Mutating a minibinder against a cyanobacterial DUF433 protein

Target, a DUF433 domain-containing protein from Cyanophyceae: MNAKLVESLVQAIESLPPEDYALFQEQLATRSVQKTPGVCGGHARIRSTRIPIWTLISLQHQGADDNELLHNFPGLTPSDLTVARAYYASHAEEIDSAIADIHDSEVPGEEEKTSQILTITQN

Starting minibinder, 67 residues: GSSEEENRKFRRLYILVIKGYQEYAESGDLTEEEVIEKVIEKIREEIGSIDPKMEKKARKIVKILFD

The predicted pose of the binder on its target:
Amino acid sequence: MNAKLVESLVQAIESLPPEDYALFQEQLATRSVQKTPGVCGGHARIRSTRIPIWTLISLQHQGADDNELLHNFPGLTPSDLTVARAYYASHAEEIDSAIADIHDSEVPGEEEKTSQILTITQN
Amino acid sequence: GSSEEENRKFRRLYILVIKGYQEYAESGDLTEEEVIEKVIEKIREEIGSIDPKMEKKARKIVKILFD
């Protein structure tokens, strides 16, 4: 750990004029989400991790809170979860489509006539 | 089971699939099929058993992650 370096960086960032601080924030956000062919199917992922944003959003939709996510993915930080939610807010169609592809592959297309059957899960 | 129990099982499934993918795909030494089999093995070790529906979903997720 290089605490002196970290402190120097913080002081430099705090000294930025408003327009440069906005540019810094924009550039940092750009690096906080990556898409790479052949990694996570090219889906948006957190930084350079193999954790897709669609997974984090799907788990949240299923009831996971931030503590459950951070516990299960120790390479994530609270800032990463904020980034995932912000990305989703501005790319909802992209992320919803990725989640739907997973959901459709598991859930059959017979929605109406099988609703009662969905409550019977023996087999 | 209950809807709460089923939701918890699927959350655990997603988590275990992604963690396995991170672990087994990172080196680049394993094929998609080898990663799938290791992920399924890890899930069975962690949650005891995996029904056919959960296994099919796990395999599908890994395949999508290799696209």

The target's site combines a largely nonpolar patch (I51, P52, W54, T55, L59, F73) with loop residues G38 to G41 and R50, a polar edge at Q62, E68 and N72, and an acid-rich stretch from D101 to D104. The binder meets it with helices 1 and 3. All structures and effects here come from computation, and none has been tested by experiment. Each round mutates the binder and compares the result with the incumbent, the best design so far.

1. I18→V/K57→Y/D67→N is predicted to weaken binding greatly. In helix 1, the shorter valine keeps target T55 and F73 but no longer reaches I51 or P52. In helix 3, Y57 trades packing on target I102 and a salt bridge with E106 for contact with I117. Loop position 67 stays peripheral. Either loss could matter, and the starting design remains the incumbent.

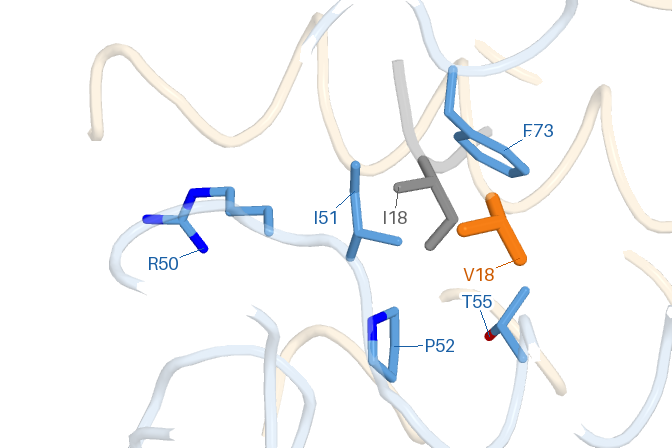
I18→V beside target I51, P52, T55 and F73, with the old side chain gray, the new one orange and target residues blue. In every panel, a dashed line is a polar contact in that particular model; the description keeps to bonds found in a majority of the models.

2. E6→A/Y14→D/K63→R is superior by the score and becomes the incumbent. Position 14, in helix 1, gives up aromatic packing on target W54, S58 and L59 and hydrogen-bonds to Q62 instead. Positions 6 and 63 make no lasting target contact before or after. The new bond is a plausible cause, though the other mutations could act indirectly.

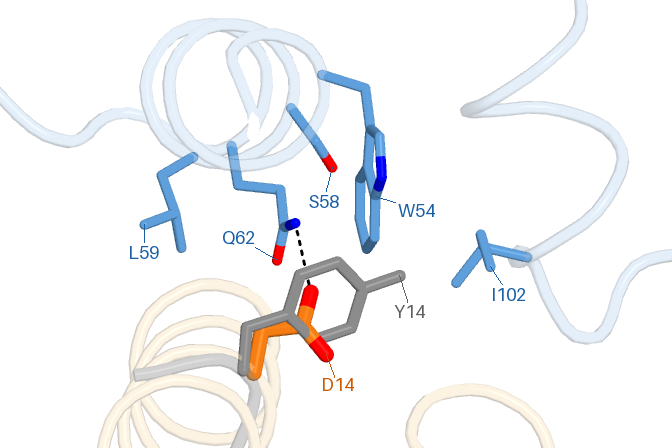
Y14→D with target W54, S58, L59 and Q62.

3. F10→L/K19→R is predicted to be neutral, so the incumbent stays. Both lie in helix 1. Arginine reproduces the lysine's hydrogen bond to the backbone of target N72 and its packing on F73, while either residue at position 10 only grazes Q62.

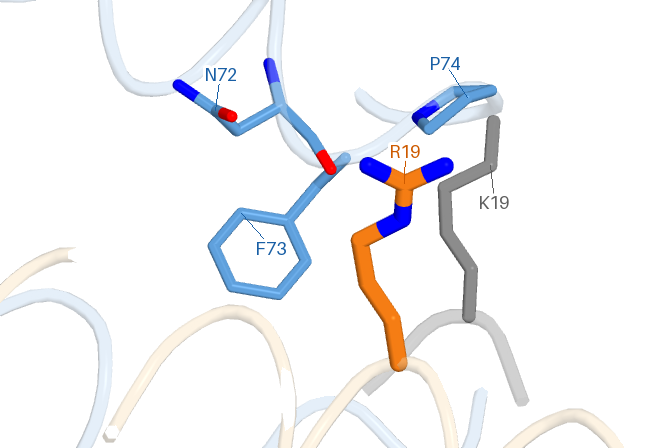
K19→R near target N72 and F73.

4. Y21→Q/K57→Y is predicted to be strongly deleterious and is dropped. Y21, in helix 1, packs on target C40 and R50 and hydrogen-bonds to both, reaching C40 through its backbone. Glutamine holds none of these contacts. Y57 gains packing on target I102 and H103 and a hydrogen bond to H103, apparently too little to compensate.

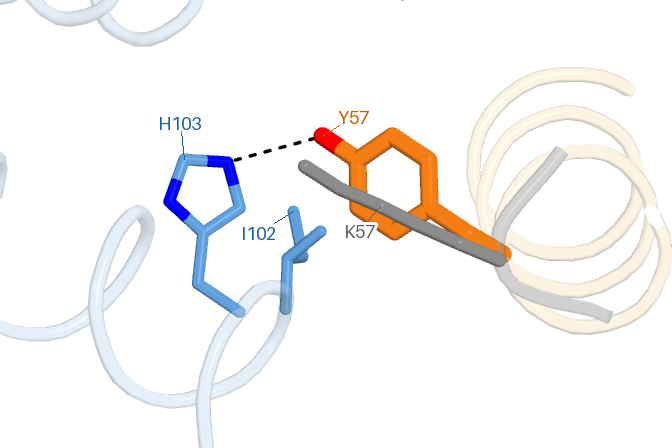
K57→Y near target I102 and H103, with the old binder laid onto the new pose.

5. K57→F/I61→R is far inferior by the score and is set aside. I61, in helix 3, lies against target W54 and I102, whereas arginine retains only I102. F57 makes little contact, and binder K60 loses its hydrogen bond to the target D101 backbone. A charged side chain may fit poorly between these nonpolar neighbors.

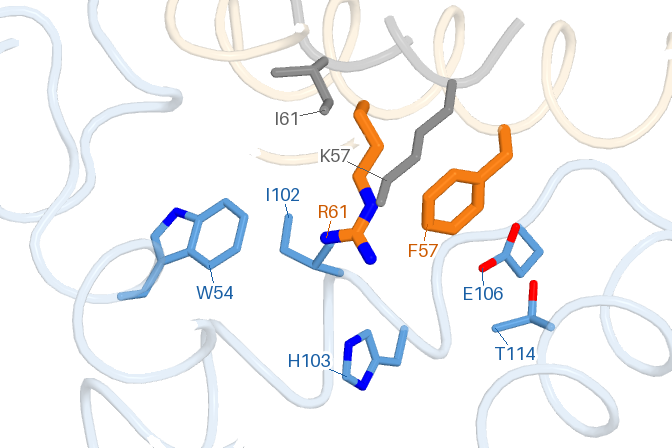
I61→R and K57→F with target W54, I102, H103 and E106.

6. N7→Q/Y21→F is predicted to destabilize the complex severely, and the incumbent stands. Position 7 merely brushes target Q62 in both forms. Phenylalanine lacks only the tyrosine's hydroxyl, yet loses the packing on target C40 and R50 along with the hydrogen bonds. This suggests that the hydroxyl holds the ring in place.

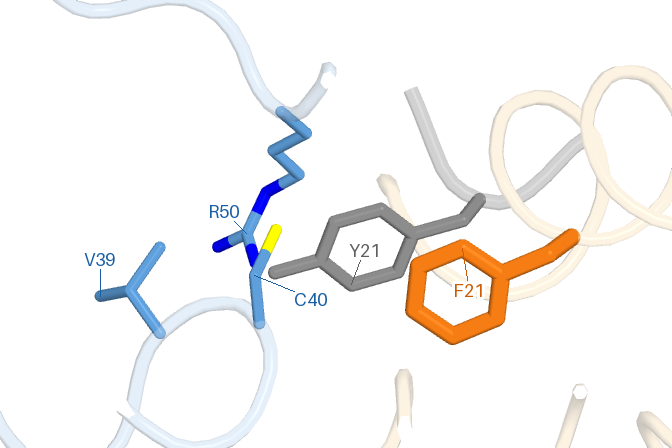
Y21→F beside target V39, C40 and R50.

7. K19→G/I61→G is much less likely to bind, by the model, and is discarded. Position 19 lets go of target N72 and F73, position 61 lets go of W54 and I102, and the binder adopts a different pose. Besides removing side chains, glycine may loosen both helices.

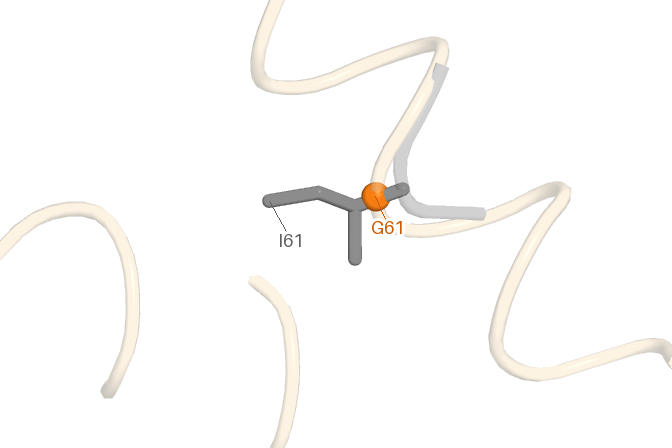
I61→G, with the old binder laid onto the new pose and no target residue close enough to draw.

8. I64→K/D67→Q is predicted to strengthen binding, and both mutations are carried forward. K64, in helix 3, preserves the packing on target I102 and adds packing and a salt bridge with D101. Lysine suits this spot, with a hydrocarbon stem for the isoleucine and a charged tip for the aspartate. Q67 forms a backbone-to-backbone hydrogen bond with target G38, and binder E26 now pairs with target R50, so the credit cannot be assigned to one mutation.

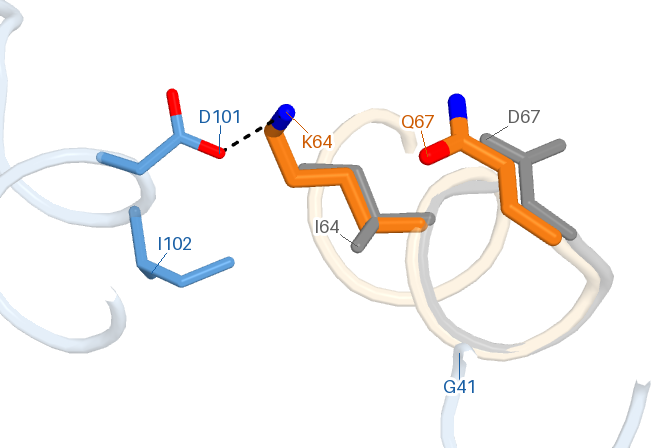
I64→K and D67→Q with target G41, D101 and I102, the old binder laid onto the new pose.

9. R11→D/E26→L is inferior by the score and is not kept. R11, in helix 1, lies along target L59 and Q62 to A64, hydrogen-bonds to the Q62 backbone and forms a salt bridge with E68. Aspartate is too short to do the same and shares the charge of E68. Farther along the helix, L26 touches target R50 but cannot pair with its charge. The pose shifts as both salt bridges go.

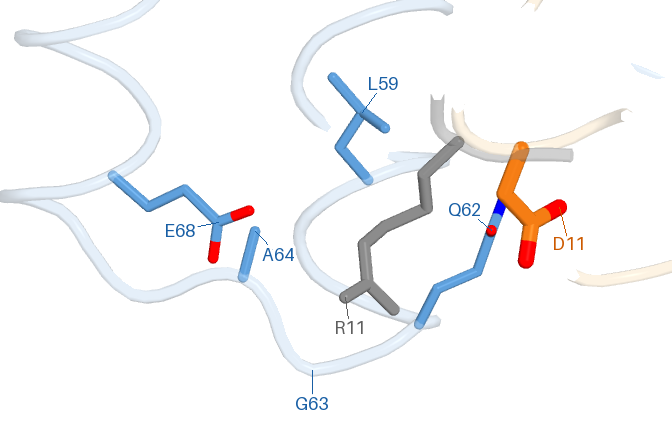
R11→D with target L59, Q62, G63, A64 and E68.

10. M54→I/K60→A leaves predicted binding about the same, and the incumbent remains. In helix 3, A60 gives up a hydrogen bond to the target D101 backbone and a salt bridge with D104. The pose shifts, and binder position 54, previously free of steady contacts, packs on target Q116 and I120. Either the lysine's bonds contribute little or the new packing offsets their loss.

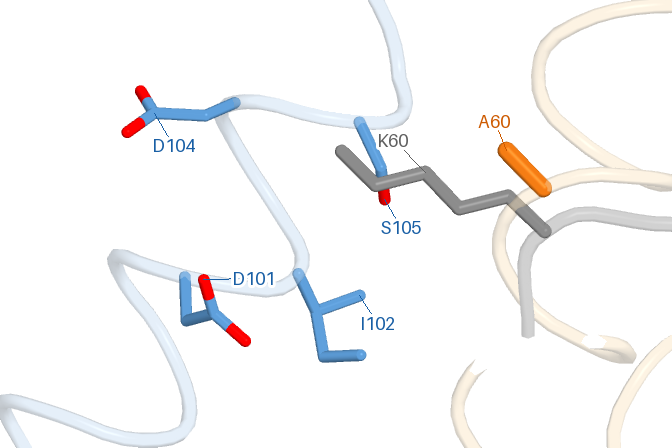
K60→A near target D101, I102, D104 and S105.

11. I15→L/Q22→T/K57→F is predicted to be deleterious and is dropped. In helix 1, L15 keeps the same target partners, L59, N72 and F73, while T22 loses I51 but hydrogen-bonds to the R50 backbone. F57 replaces a hydrogen bond to target H103 with packing. The pose shifts, costing contacts of binder I18, K19 and E26, and no single cause stands out.

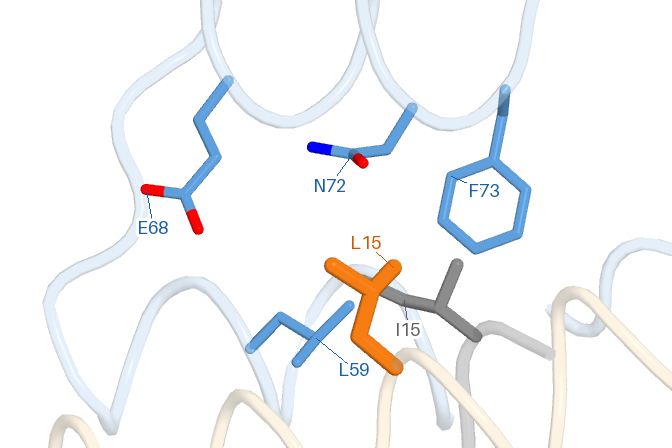
I15→L among target L59, E68, N72 and F73.

12. S3→A/K19→F/Y21→F is far less likely to bind, by the model, and is discarded. No reliable pose emerges, so the new contacts cannot be read. S3 is a peripheral loop residue, but the two phenylalanines remove the groups that hydrogen-bond to target N72, C40 and R50, a likely source of the penalty.

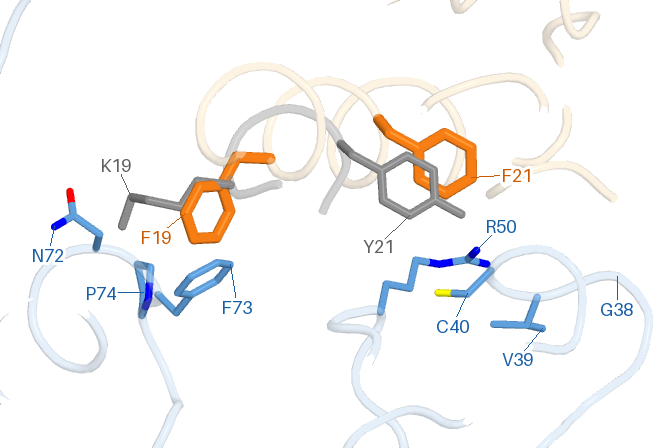
K19→F and Y21→F with target C40, R50, N72 and F73.

13. Y21→F/K57→V is predicted to weaken binding, leaving the incumbent in place. In a shifted pose, F21 still rests on target R50 but loses C40 and the hydroxyl's hydrogen bonds. V57 packs on target I102 and H103 without the lysine's hydrogen bond. Again, nonpolar contact does not seem to replace the polar bonds.

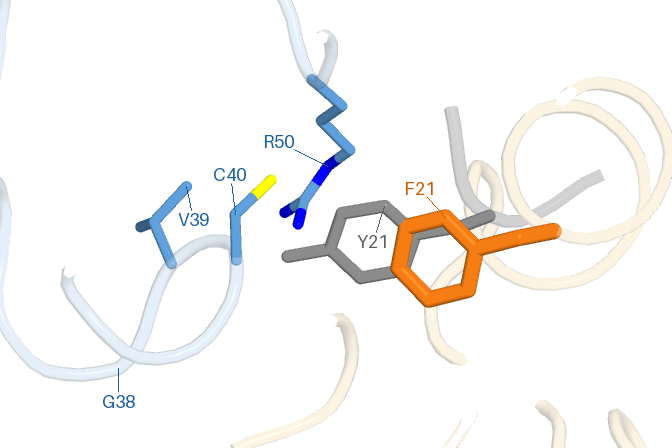
Y21→F near target G38, V39, C40 and R50.

14. F10→L/K19→Q is predicted to be beneficial and becomes the incumbent. Q19 keeps the hydrogen bond to the target N72 backbone, although it no longer packs on F73, and L10 stays at the margin of Q62. The contacts do not explain the gain. F10→L also appears in neutral round 3, which points toward the glutamine, but that round starts from a different incumbent.

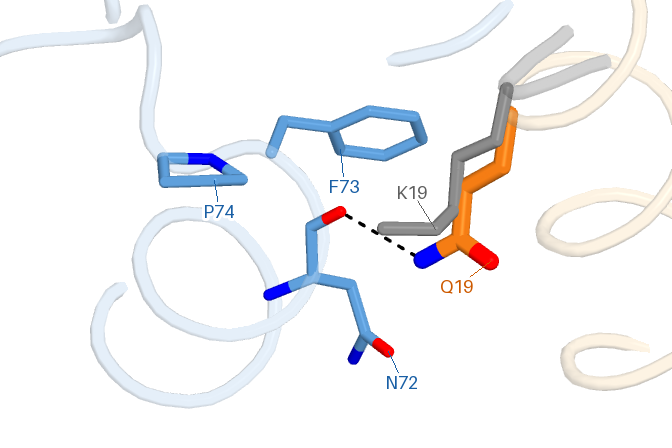
K19→Q beside target N72 and F73.

15. D14→Y/Q22→I is inferior by the score and is set aside. The restored tyrosine packs on target W54 and I102 but forfeits the hydrogen bond to Q62. I22 keeps target R50 and I51 and adds F73, which binder I15 loses. Together with round 2, this suggests that position 14 prefers aspartate, though neither round changes it alone.

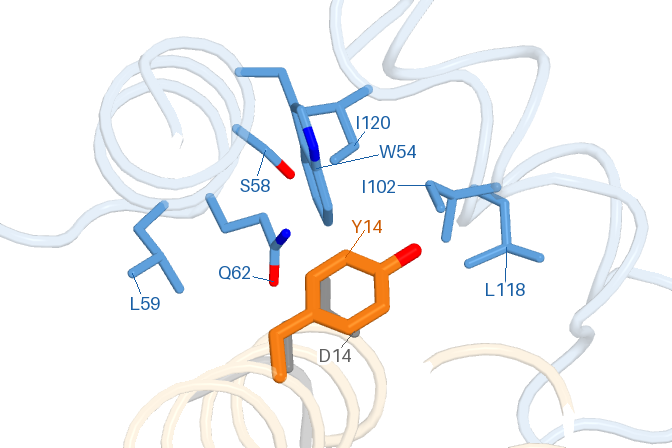
D14→Y with target W54, L59, Q62 and I102.

16. R11→M/Y21→Q/E26→K is predicted to destabilize the complex greatly and is dropped. M11 retains packing on target Q62 and A64 but loses the polar bonds to Q62 and E68. Q21 scarcely reaches target R50, and K26, now of like charge, loses contact with it. The pose shifts, and a new salt bridge from binder R8 to target E68 does not rescue the design.

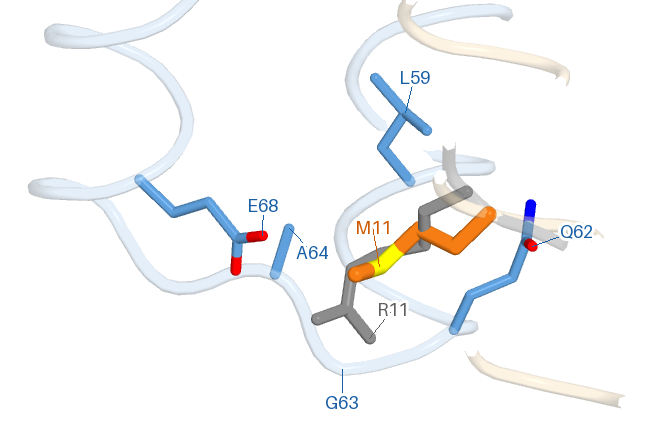
R11→M with target L59, Q62, A64 and E68.

17. E26→D/K60→R is predicted to be neutral, so the incumbent holds. D26 maintains the salt bridge with target R50. R60 loses the one with target D104, but hydrogen-bonds to the I102 backbone as well as that of D101. Both mutations conserve charge, which may be why they are tolerated.

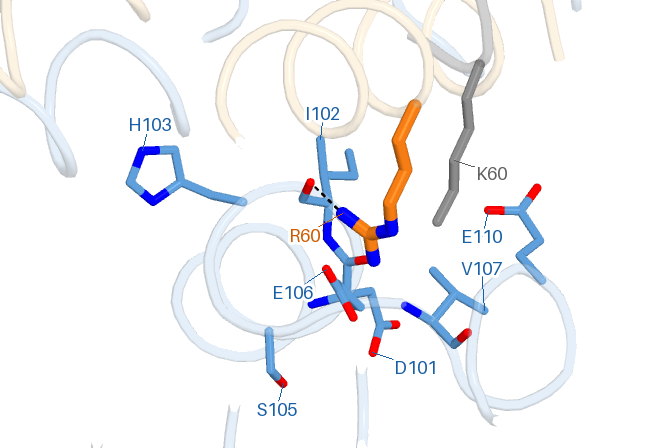
K60→R near target D101, I102, H103 and S105.

The best design comes from round 14 and carries E6→A/F10→L/Y14→D/K19→Q/K63→R/I64→K/D67→Q. It is far superior to the start by the score, and its interface is modelled with confidence.

Final minibinder: GSSEEANRKLRRLDILVIQGYQEYAESGDLTEEEVIEKVIEKIREEIGSIDPKMEKKARKIVRKLFQ

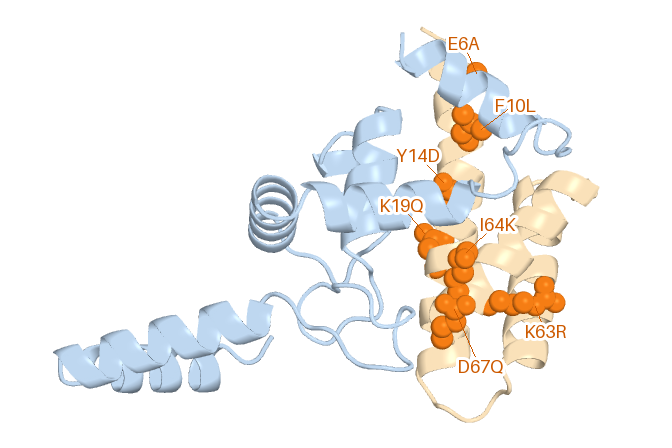
The final complex, with the target pale blue, the binder pale orange and side chains that differ from the start as orange spheres.

The predictions favor a nonpolar center held in place by polar bonds, although every round combines mutations and so each preference is an inference. At the center, binder I15 and I18 cover target P52, T55, L59 and F73, while I61 lies against W54 and I102. The clearest preference is for tyrosine at binder position 21, whose ring and hydroxyl engage target C40 and R50. Beside it, Q22 packs on target R50 and I51, and the L65 backbone pairs with target C40 and G41.

Around the center, the model favors arginine at binder position 11 for target Q62 and E68, aspartate at 14 for Q62, a hydrogen-bond donor such as glutamine at 19 for the N72 backbone, an acid at 26 for R50, and lysine at 64 for D101 and I102. Positions 10 and 60 appear more forgiving. The changes to avoid are those found in inferior designs: replacing Y21 or R11, removing the acid at 26, shortening I18, putting glycine or phenylalanine at 19, putting glycine or arginine at 61, and exchanging K57 for an aromatic residue or valine.